Scientist: What is the target?

Colleague: A sulfur carrier protein from Vibrio gazogenes, or possibly one domain of it. The site combines a largely hydrophobic patch of strands with neighboring loops that carry acidic and polar side chains.

Scientist: The target sequence is: MEKISLVPSVVMMIAMTREDEMNIQIMLNEAVYTFPAGITLAQVISQLHLPEQGCVFALNEQVMTKSRWSQVMLNDGDQISLFQVIAGG

Our starting design, an 89-residue minibinder, is: ELRRLARNGSEALFGILDRAEQGMTEEEVRARIRRARRIVEGLRRAAEEEEDPEERRRYAMARQQGLERVEILRLILRQVRRAERRQNQ

Structure prediction before any mutation:
């Protein structure tokens, strides 16, 4: 509750101290979102509060099975397609 | 008319329509069609390979949503091509 909205800021500070990339921009269903470099698909799902049980994700053109969500790191310019199937649609 | 079709879809369809209203070239629309069709094929394969019946059904439902996105994009392509013909006259 108190620091959830600041998670990207904390990761950005860590990334700067590591000399790594800064923020990256990801397109999700034609909308642009900014995340710290090094973020995984699972972390994006968590930060956006998406329901894990009712979603299917594709990264660029590749369907990402649930076992791969925590193993896939995102890069600047990656495109995510989201399919929400719980509500019957 | 395209907005009516999107009312039965997801937020992803609204994003596609908003991008189209901002101006998409024929090449940009065709690229999105190709990407969506590859995702549809990947969802078909994921459903065939998945052992868990619940997950198989989820991929099949996501595939149906992907087919709807392809159809919307095809309608957008027709409008873009029509606009180009009027400019070239």
């Amino acid at each position: 509750m108190e620091k959830i909205s600041l998670v990207p800021s904390v990761v950005m500070m860590i990334a700067m101290t590591r000399e790594d990339e800064m923020n990256i921009q990801i397109m999700l269903n034609e909308a642009v979102y900014t995340f710290p470099a090094g973020i995984t698909l699972a972390q994006v799902i968590s930060q956006l509060h998406l329901p894990e049980q009712g979603c299917v994700f594709a990264l660029n053109e590749q369907v990402m099975t649930k076992s791969r969500w925590s193993q896939v790191m995102l890069n600047d310019g990656d495109q995510i397609s989201l399919f929400q199937v719980i509500a019957g649609g | 008319e395209l907005r009516r079709l999107a009312r039965n879809g997801s937020e992803a369809l609204f994003g596609i329509l908003d991008r189209a209203e901002q101006g998409m070239t024929e090449e940009e629309v065709r690229a999105r069609i190709r990407r969506a069709r590859r995702i549809v094929e990947g969802l078909r394969r994921a459903a065939e390979e998945e052992e868990d019946p619940e997950e198989r059904r989820r991929y099949a439902m996501a595939r149906q949503q992907g087919l709807e996105r392809v159809e919307i994009l095809r309608l957008i392509l027709r409008q873009v091509r029509r606009a180009e013909r009027r400019q070239n006259q």

How do they meet?

Colleague: The structures and binding outcomes here are all predictions from a modeled interface, not measurements. The binder's third and fourth helices cover the target's Val56, Ala58, Val63, Phe83 and Val85, while binder arginines reach the target's Glu30 and Glu61. Every substitution is in the binder, and each variant is compared with the running best, initially the starting design.

Scientist: What happens with Ile39 to Ser and Gln65 to Glu?

Colleague: That variant is predicted to bind far more weakly. Ile39 rests against the target's Ala58, Glu61 and Phe83, while Gln65 lies on Phe83 and hydrogen-bonds to the target's Gln84 backbone. The variant has no reliable placement, but serine probably covers too little hydrophobic surface, and glutamate lacks glutamine's hydrogen-bond donor.

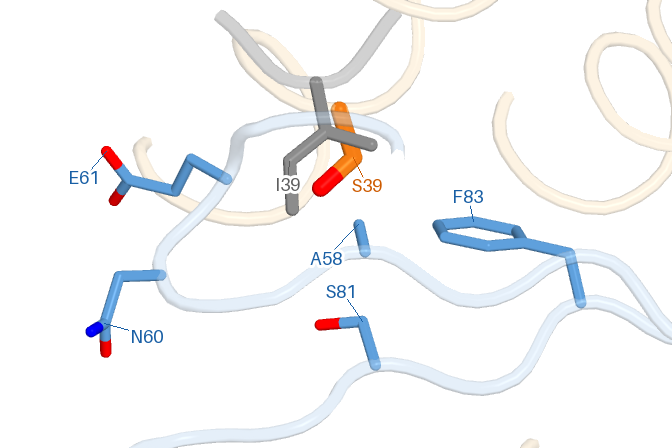
Ile39 to Ser near the target's Ala58, Glu61 and Phe83, with the old side chain gray, the new one orange and target residues blue. The close-ups each come from a single predicted structure, whose polar contacts are dashed; only those that persist from model to model count as bonds in the text.

Scientist: And Leu43 to Val with Tyr59 to Phe?

Colleague: Binding is predicted to be much weaker, with no dependable docking. Leu43 touches the target's Val63 and Phe83, and Tyr59 touches its Val56. The shorter valine may not reach as far, and phenylalanine loses a hydroxyl, though neither effect is isolated.

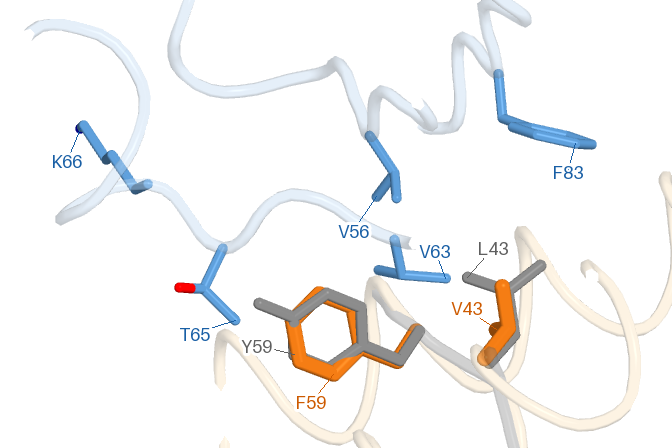
Leu43 to Val and Tyr59 to Phe, overlaid on the earlier pose, near the target's Val56, Val63 and Phe83.

Scientist: What about Arg35 to Met and Tyr59 to Asn?

Colleague: This pair is predicted to bind far more weakly, and its position is uncertain. Arg35 leans on the target's Glu61 and hydrogen-bonds to its Gln79, a bond methionine is poorly suited to replace. Asparagine also removes the ring covering the target's Val56.

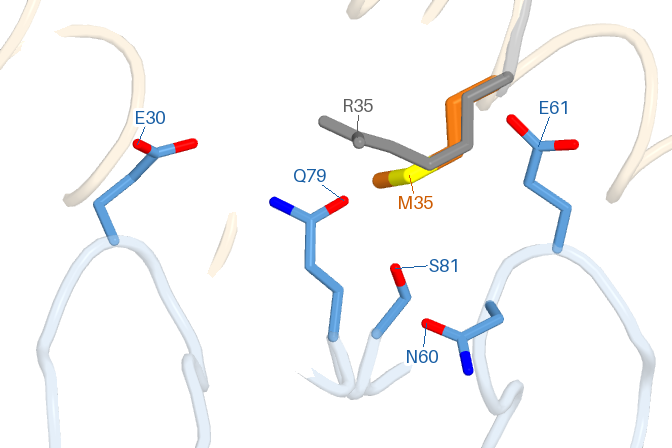
Arg35 to Met near the target's Glu30, Glu61 and Gln79.

Scientist: Suppose we combine Arg38 to Lys, Gly42 to Phe, Tyr59 to Phe and Arg69 to Phe.

Colleague: The prediction is much weaker binding, without a settled arrangement. Lysine could in principle keep Arg38's salt bridge to the target's Glu61, but phenylalanine adds bulk where Gly42 grazes the target's Val63. Arg69 lies against the target's Phe83 and hydrogen-bonds to its Leu82 backbone, which a phenylalanine side chain cannot do. Any of these, or the lost tyrosine hydroxyl, could contribute.

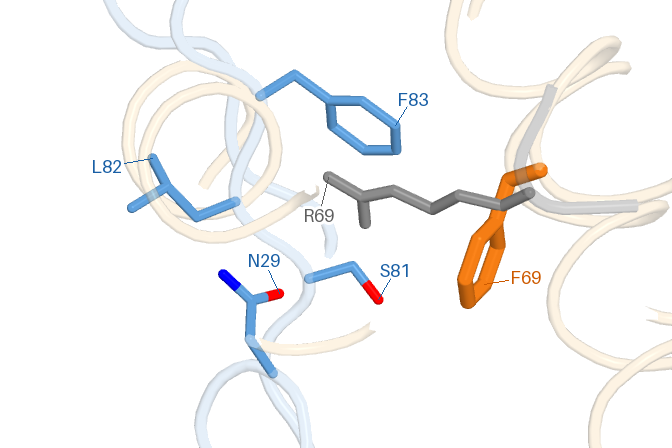
Arg69 to Phe, overlaid on the earlier pose, near the target's Asn29, Leu82 and Phe83.

Scientist: How about Arg35 to His, Arg58 to Gln, Gly66 to Pro and Arg69 to Trp?

Colleague: Together they are predicted to bind far more weakly, and no clear pose emerges. All three arginines hydrogen-bond to the target, Arg58 through the target's Gln53 backbone. Proline may also distort the fourth helix just where Gly66 brushes the target's Phe83.

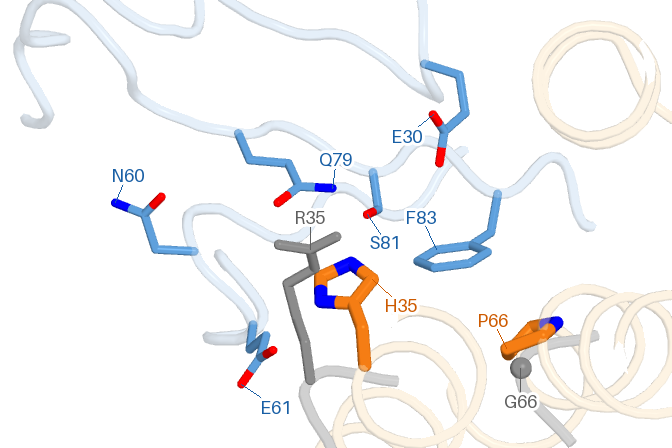
Arg35 to His and Gly66 to Pro near the target's Glu61, Gln79 and Phe83.

Scientist: What do Arg19 to Thr and Arg69 to Phe do?

Colleague: They are predicted to weaken binding greatly, leaving the docking unresolved. Arg19, on the second helix, only skims the target's Glu30, although its charge may help there. Losing Arg69's bond to the target's Leu82 backbone is another plausible cause.

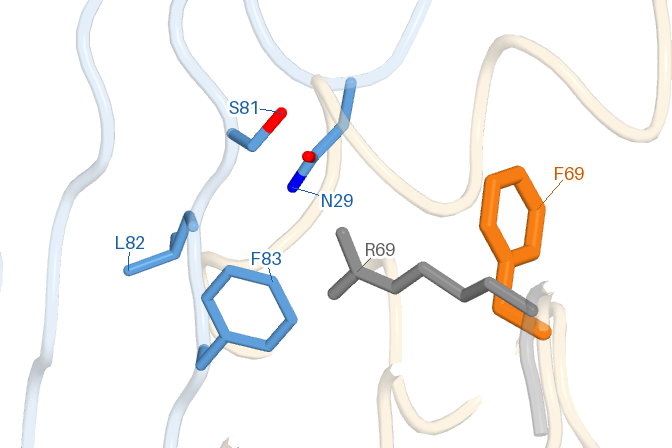
Arg69 to Phe, superimposed on the earlier pose, beside the target's Ser81, Leu82 and Phe83.

Scientist: And Val40 to Ile with Arg69 to Ile?

Colleague: Again, the variant is predicted to bind much more weakly and lacks a trustworthy pose. Val40 makes no lasting target contact, so suspicion falls on position 69, although a change in the binder's own packing is possible. Arginine seems to suit this spot because it can both lie along the target's Phe83 and donate a hydrogen bond.

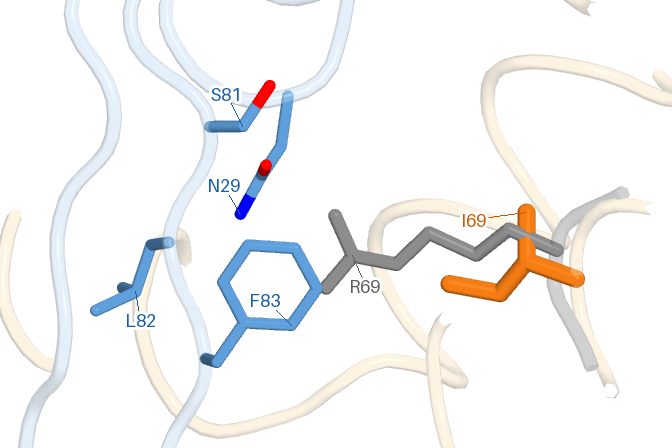
Arg69 to Ile, overlaid on the earlier pose, near the target's Asn29, Leu82 and Phe83.

Scientist: What comes of Arg32 to Asp and Arg35 to Pro?

Colleague: Far weaker predicted binding, with no convincing placement. Arg32 forms a salt bridge with the target's Glu30, so aspartate probably turns attraction into repulsion. Proline cannot keep Arg35's bond to the target's Gln79 and may kink the third helix.

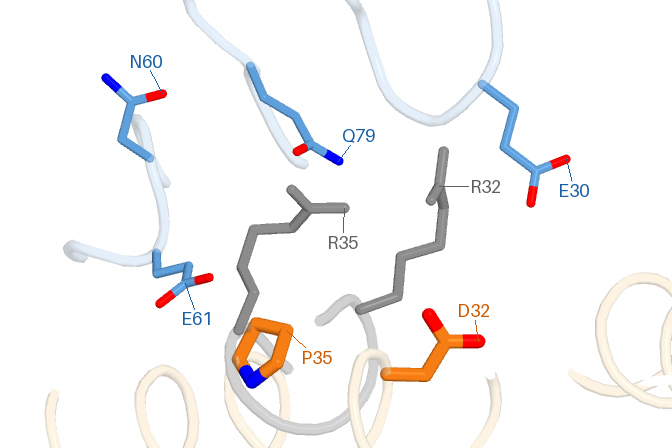
Arg35 to Pro and Arg32 to Asp near the target's Glu30, Glu61 and Gln79.

Scientist: What about Glu11 to Pro and Arg58 to Asn?

Colleague: This variant is predicted to bind more tightly and becomes the running best. Position 11, in the second helix, makes no persistent target contact either way. Asn58 keeps the contact with the target's Val85 but gives up those with its Val56 and Gln53 backbone. Meanwhile, the binder's Glu55 gains a salt bridge to the target's Lys66. Removing a nearby positive charge might allow that, but neither substitution can be credited alone.

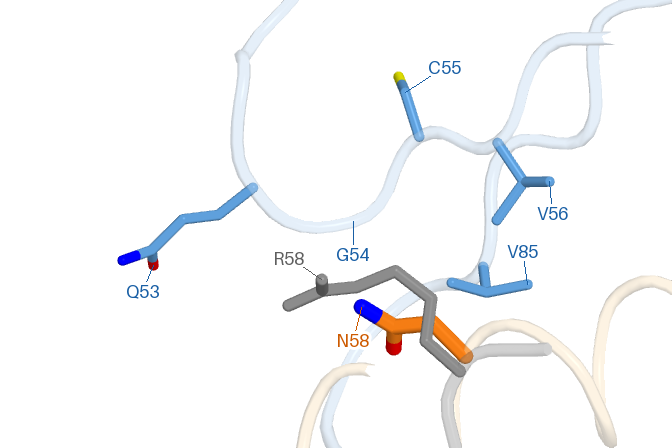
Arg58 to Asn near the target's Gln53, Val56 and Val85.

Scientist: On that background, how do Arg32 to Tyr and Met61 to Phe fare?

Colleague: They are predicted to bind far more weakly. Tyr32 still touches the target's Glu30, but a hydrogen bond replaces the salt bridge. Phe61 meets the target's Val85 as methionine does. Elsewhere, the binder's Tyr59 gains contact with the target's Thr65, while Leu43 loses the target's Phe83. The missing charge and shifted packing may both matter.

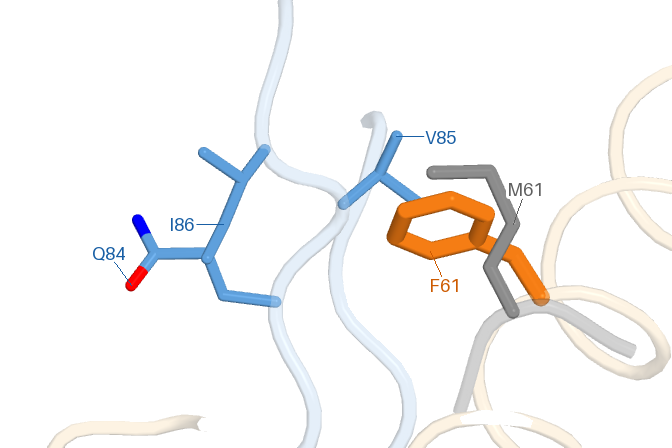
Met61 to Phe near the target's Gln84, Val85 and Ile86.

Scientist: Consider Arg32 to Glu, Arg35 to Met, Ile39 to Met and Leu43 to Val.

Colleague: That set is predicted to bind much more weakly, with no well-defined complex. In the running best, both arginines form salt bridges with the target's Glu30. The variant removes them, brings in a like charge and reshapes the side chains at 39 and 43 that cover the target's Phe83, so there are several possible causes.

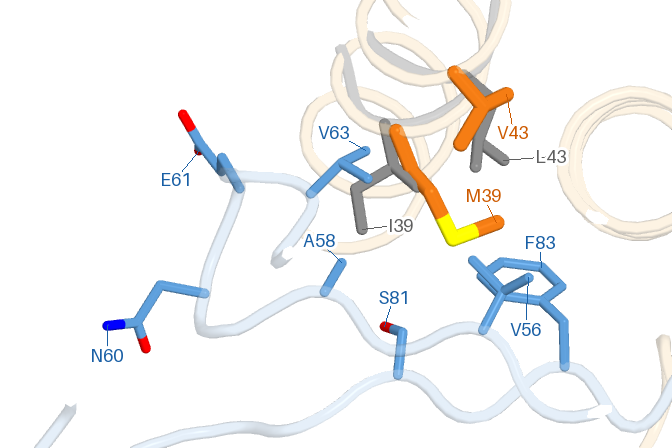
Ile39 to Met and Leu43 to Val, overlaid on the earlier pose, near the target's Ala58, Val63 and Phe83.

Scientist: And Arg35 to Leu, Arg38 to Asn, Glu55 to Ser and Leu75 to Ala?

Colleague: Tighter binding is predicted, so all four carry forward in the new running best. Leu35 gives up the salt bridge to the target's Glu30 and the hydrogen bond to its Gln79, and instead nestles against the target's Asn60, Glu61 and Gln79. Asn38 stays against that Glu61, trading a salt bridge for a hydrogen bond. Ser55 loses the target's Lys66, Ala12 slips from the target's Asn29, and position 75 stays out of contact. A snug fit at 35 may outweigh these losses, since even polar target residues offer carbon surfaces to a leucine.

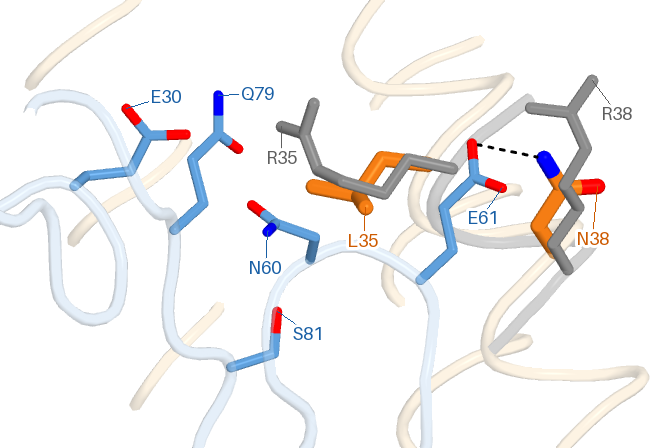
Arg35 to Leu and Arg38 to Asn near the target's Asn60, Glu61 and Gln79.

Scientist: From there, what about Arg32 to Asn, Asn38 to Asp, Leu43 to Trp and Asn58 to Asp?

Colleague: The variant is predicted to bind far more weakly and cannot be placed reliably. Asn32 cannot form the salt bridge to the target's Glu30, and Asp38 probably repels its Glu61. Tryptophan may crowd the target's Val63 and Phe83, while Asp58 puts charge beside its hydrophobic Val85.

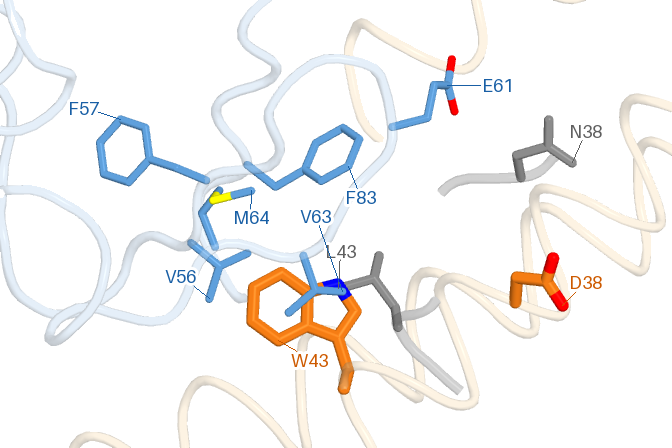
Leu43 to Trp and Asn38 to Asp near the target's Glu61, Val63 and Phe83.

Scientist: How about Ile16 to Asn, Arg19 to Lys, Asn38 to Lys and Ile39 to Lys?

Colleague: Predicted binding is much weaker, and the orientation is unclear. Ile16 lightly touches the target's Glu30, Arg19 rests on it, and Asn38 bonds to the target's Glu61. Lysines might seem suited to those acids, but Lys39 would bring charge onto the target's Ala58 and Phe83, a likely cost.

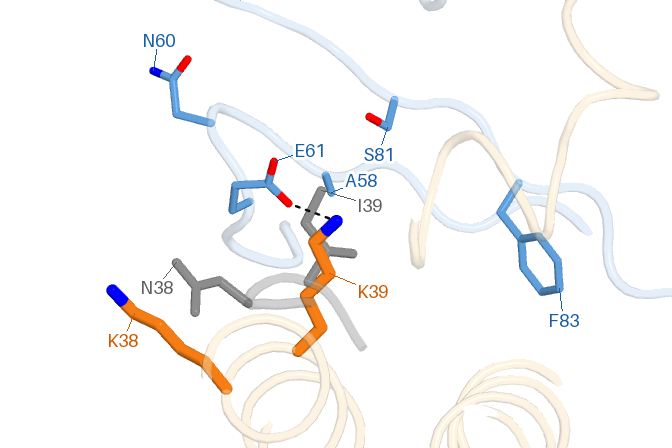
Ile39 to Lys and Asn38 to Lys near the target's Ala58, Glu61 and Phe83.

Scientist: What happens with Arg19 to Asn, Ile39 to Met, Leu43 to Phe and Asn58 to His?

Colleague: These are predicted to bind far more weakly, again with uncertain docking. Positions 39 and 43 stay hydrophobic, so shape may matter around the target's Phe83. However, the contacts of Arg19 with the target's Glu30 and Asn58 with its Val85 could suffer too.

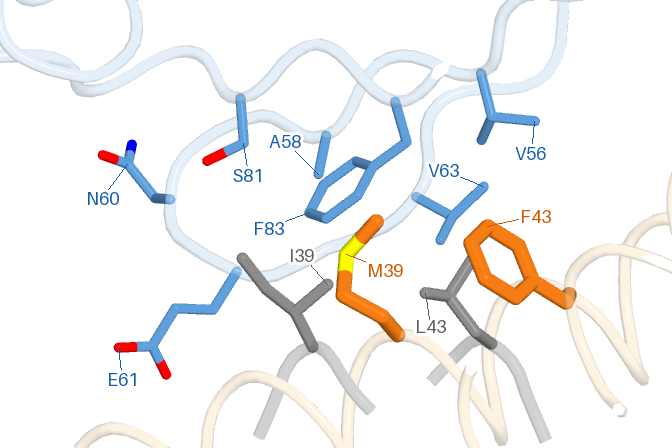
Ile39 to Met and Leu43 to Phe near the target's Ala58, Val63 and Phe83.

Scientist: And Ala12 to Val with Leu35 to Arg?

Colleague: The pair is predicted to bind much more weakly. Val12 makes fuller contact with the target's Asn29. Arg35 touches the target's Glu61 and regains the hydrogen bond to its Gln79, but loses leucine's contact with its Asn60. This fits a preference for leucine, though Val12 may share the blame and the contacts hardly explain so large a drop.

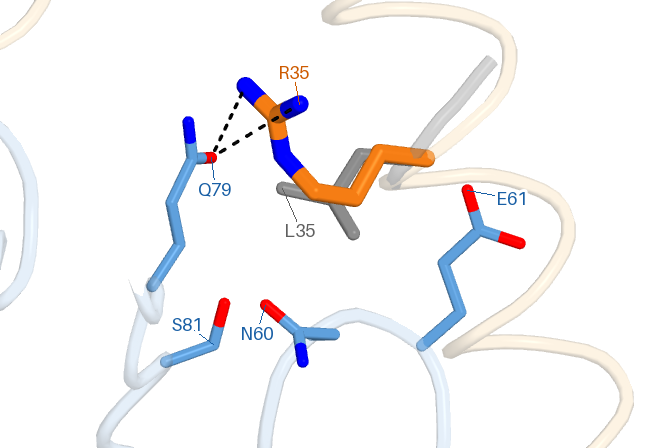
Leu35 to Arg near the target's Asn60, Glu61 and Gln79.

Scientist: What about Leu35 to Ala, Gly42 to Arg, Ala46 to Thr and Tyr59 to Phe?

Colleague: This variant is predicted to bind far more weakly. Ala35 keeps the target's Glu61 but no longer reaches its Asn60 or Gln79. Arg42 only grazes the target's Glu61, Gln62 and Val63, and Thr46, like alanine, just brushes that Val63. Phe59 adds the target's Val63 to its contact with Val56, yet the binder's Leu43 and Gln65 both lose the target's Phe83. Peripheral contacts apparently cannot make up for these losses.

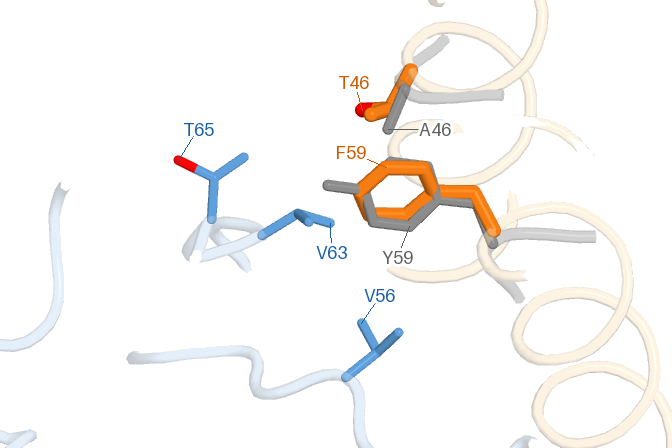
Tyr59 to Phe and Ala46 to Thr near the target's Val56, Val63 and Thr65.

Scientist: So which design is best overall?

Colleague: The one carrying Glu11 to Pro, Arg35 to Leu, Arg38 to Asn, Glu55 to Ser, Arg58 to Asn and Leu75 to Ala. It is predicted to bind far more tightly than the starting design, with a confidently modeled interface.

Its sequence is: ELRRLARNGSPALFGILDRAEQGMTEEEVRARIRLARNIVEGLRRAAEEEEDPESRRNYAMARQQGLERVEILRAILRQVRRAERRQNQ

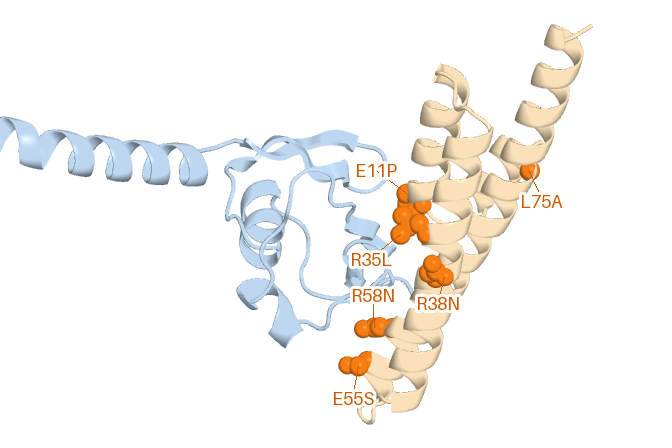
The final complex, with the target pale blue, the binder pale orange and side chains that differ from the start as orange spheres.

Scientist: What does this target want from a binder?

Colleague: The predictions favor close coverage of the target's Phe83 by the binder's Ile39, Leu43, Ala62, Gln65 and Arg69, with the last two also hydrogen-bonding to the target's backbone. Beside that, they favor Tyr59 on the target's Val56, and Met61 and a compact Asn58 on its Val85. Along the polar edge, they favor Arg19 and Arg32 at the target's Glu30, a leucine at 35 against its Asn60, Glu61 and Gln79, and a neutral hydrogen-bond donor at 38.

They disfavor acidic side chains facing those glutamates, changes of size or polarity at 39 and 43, hydrophobic replacements for Arg69, added bulk at 42, and proline within the third and fourth helices. Because every variant combines substitutions, each preference remains an inference.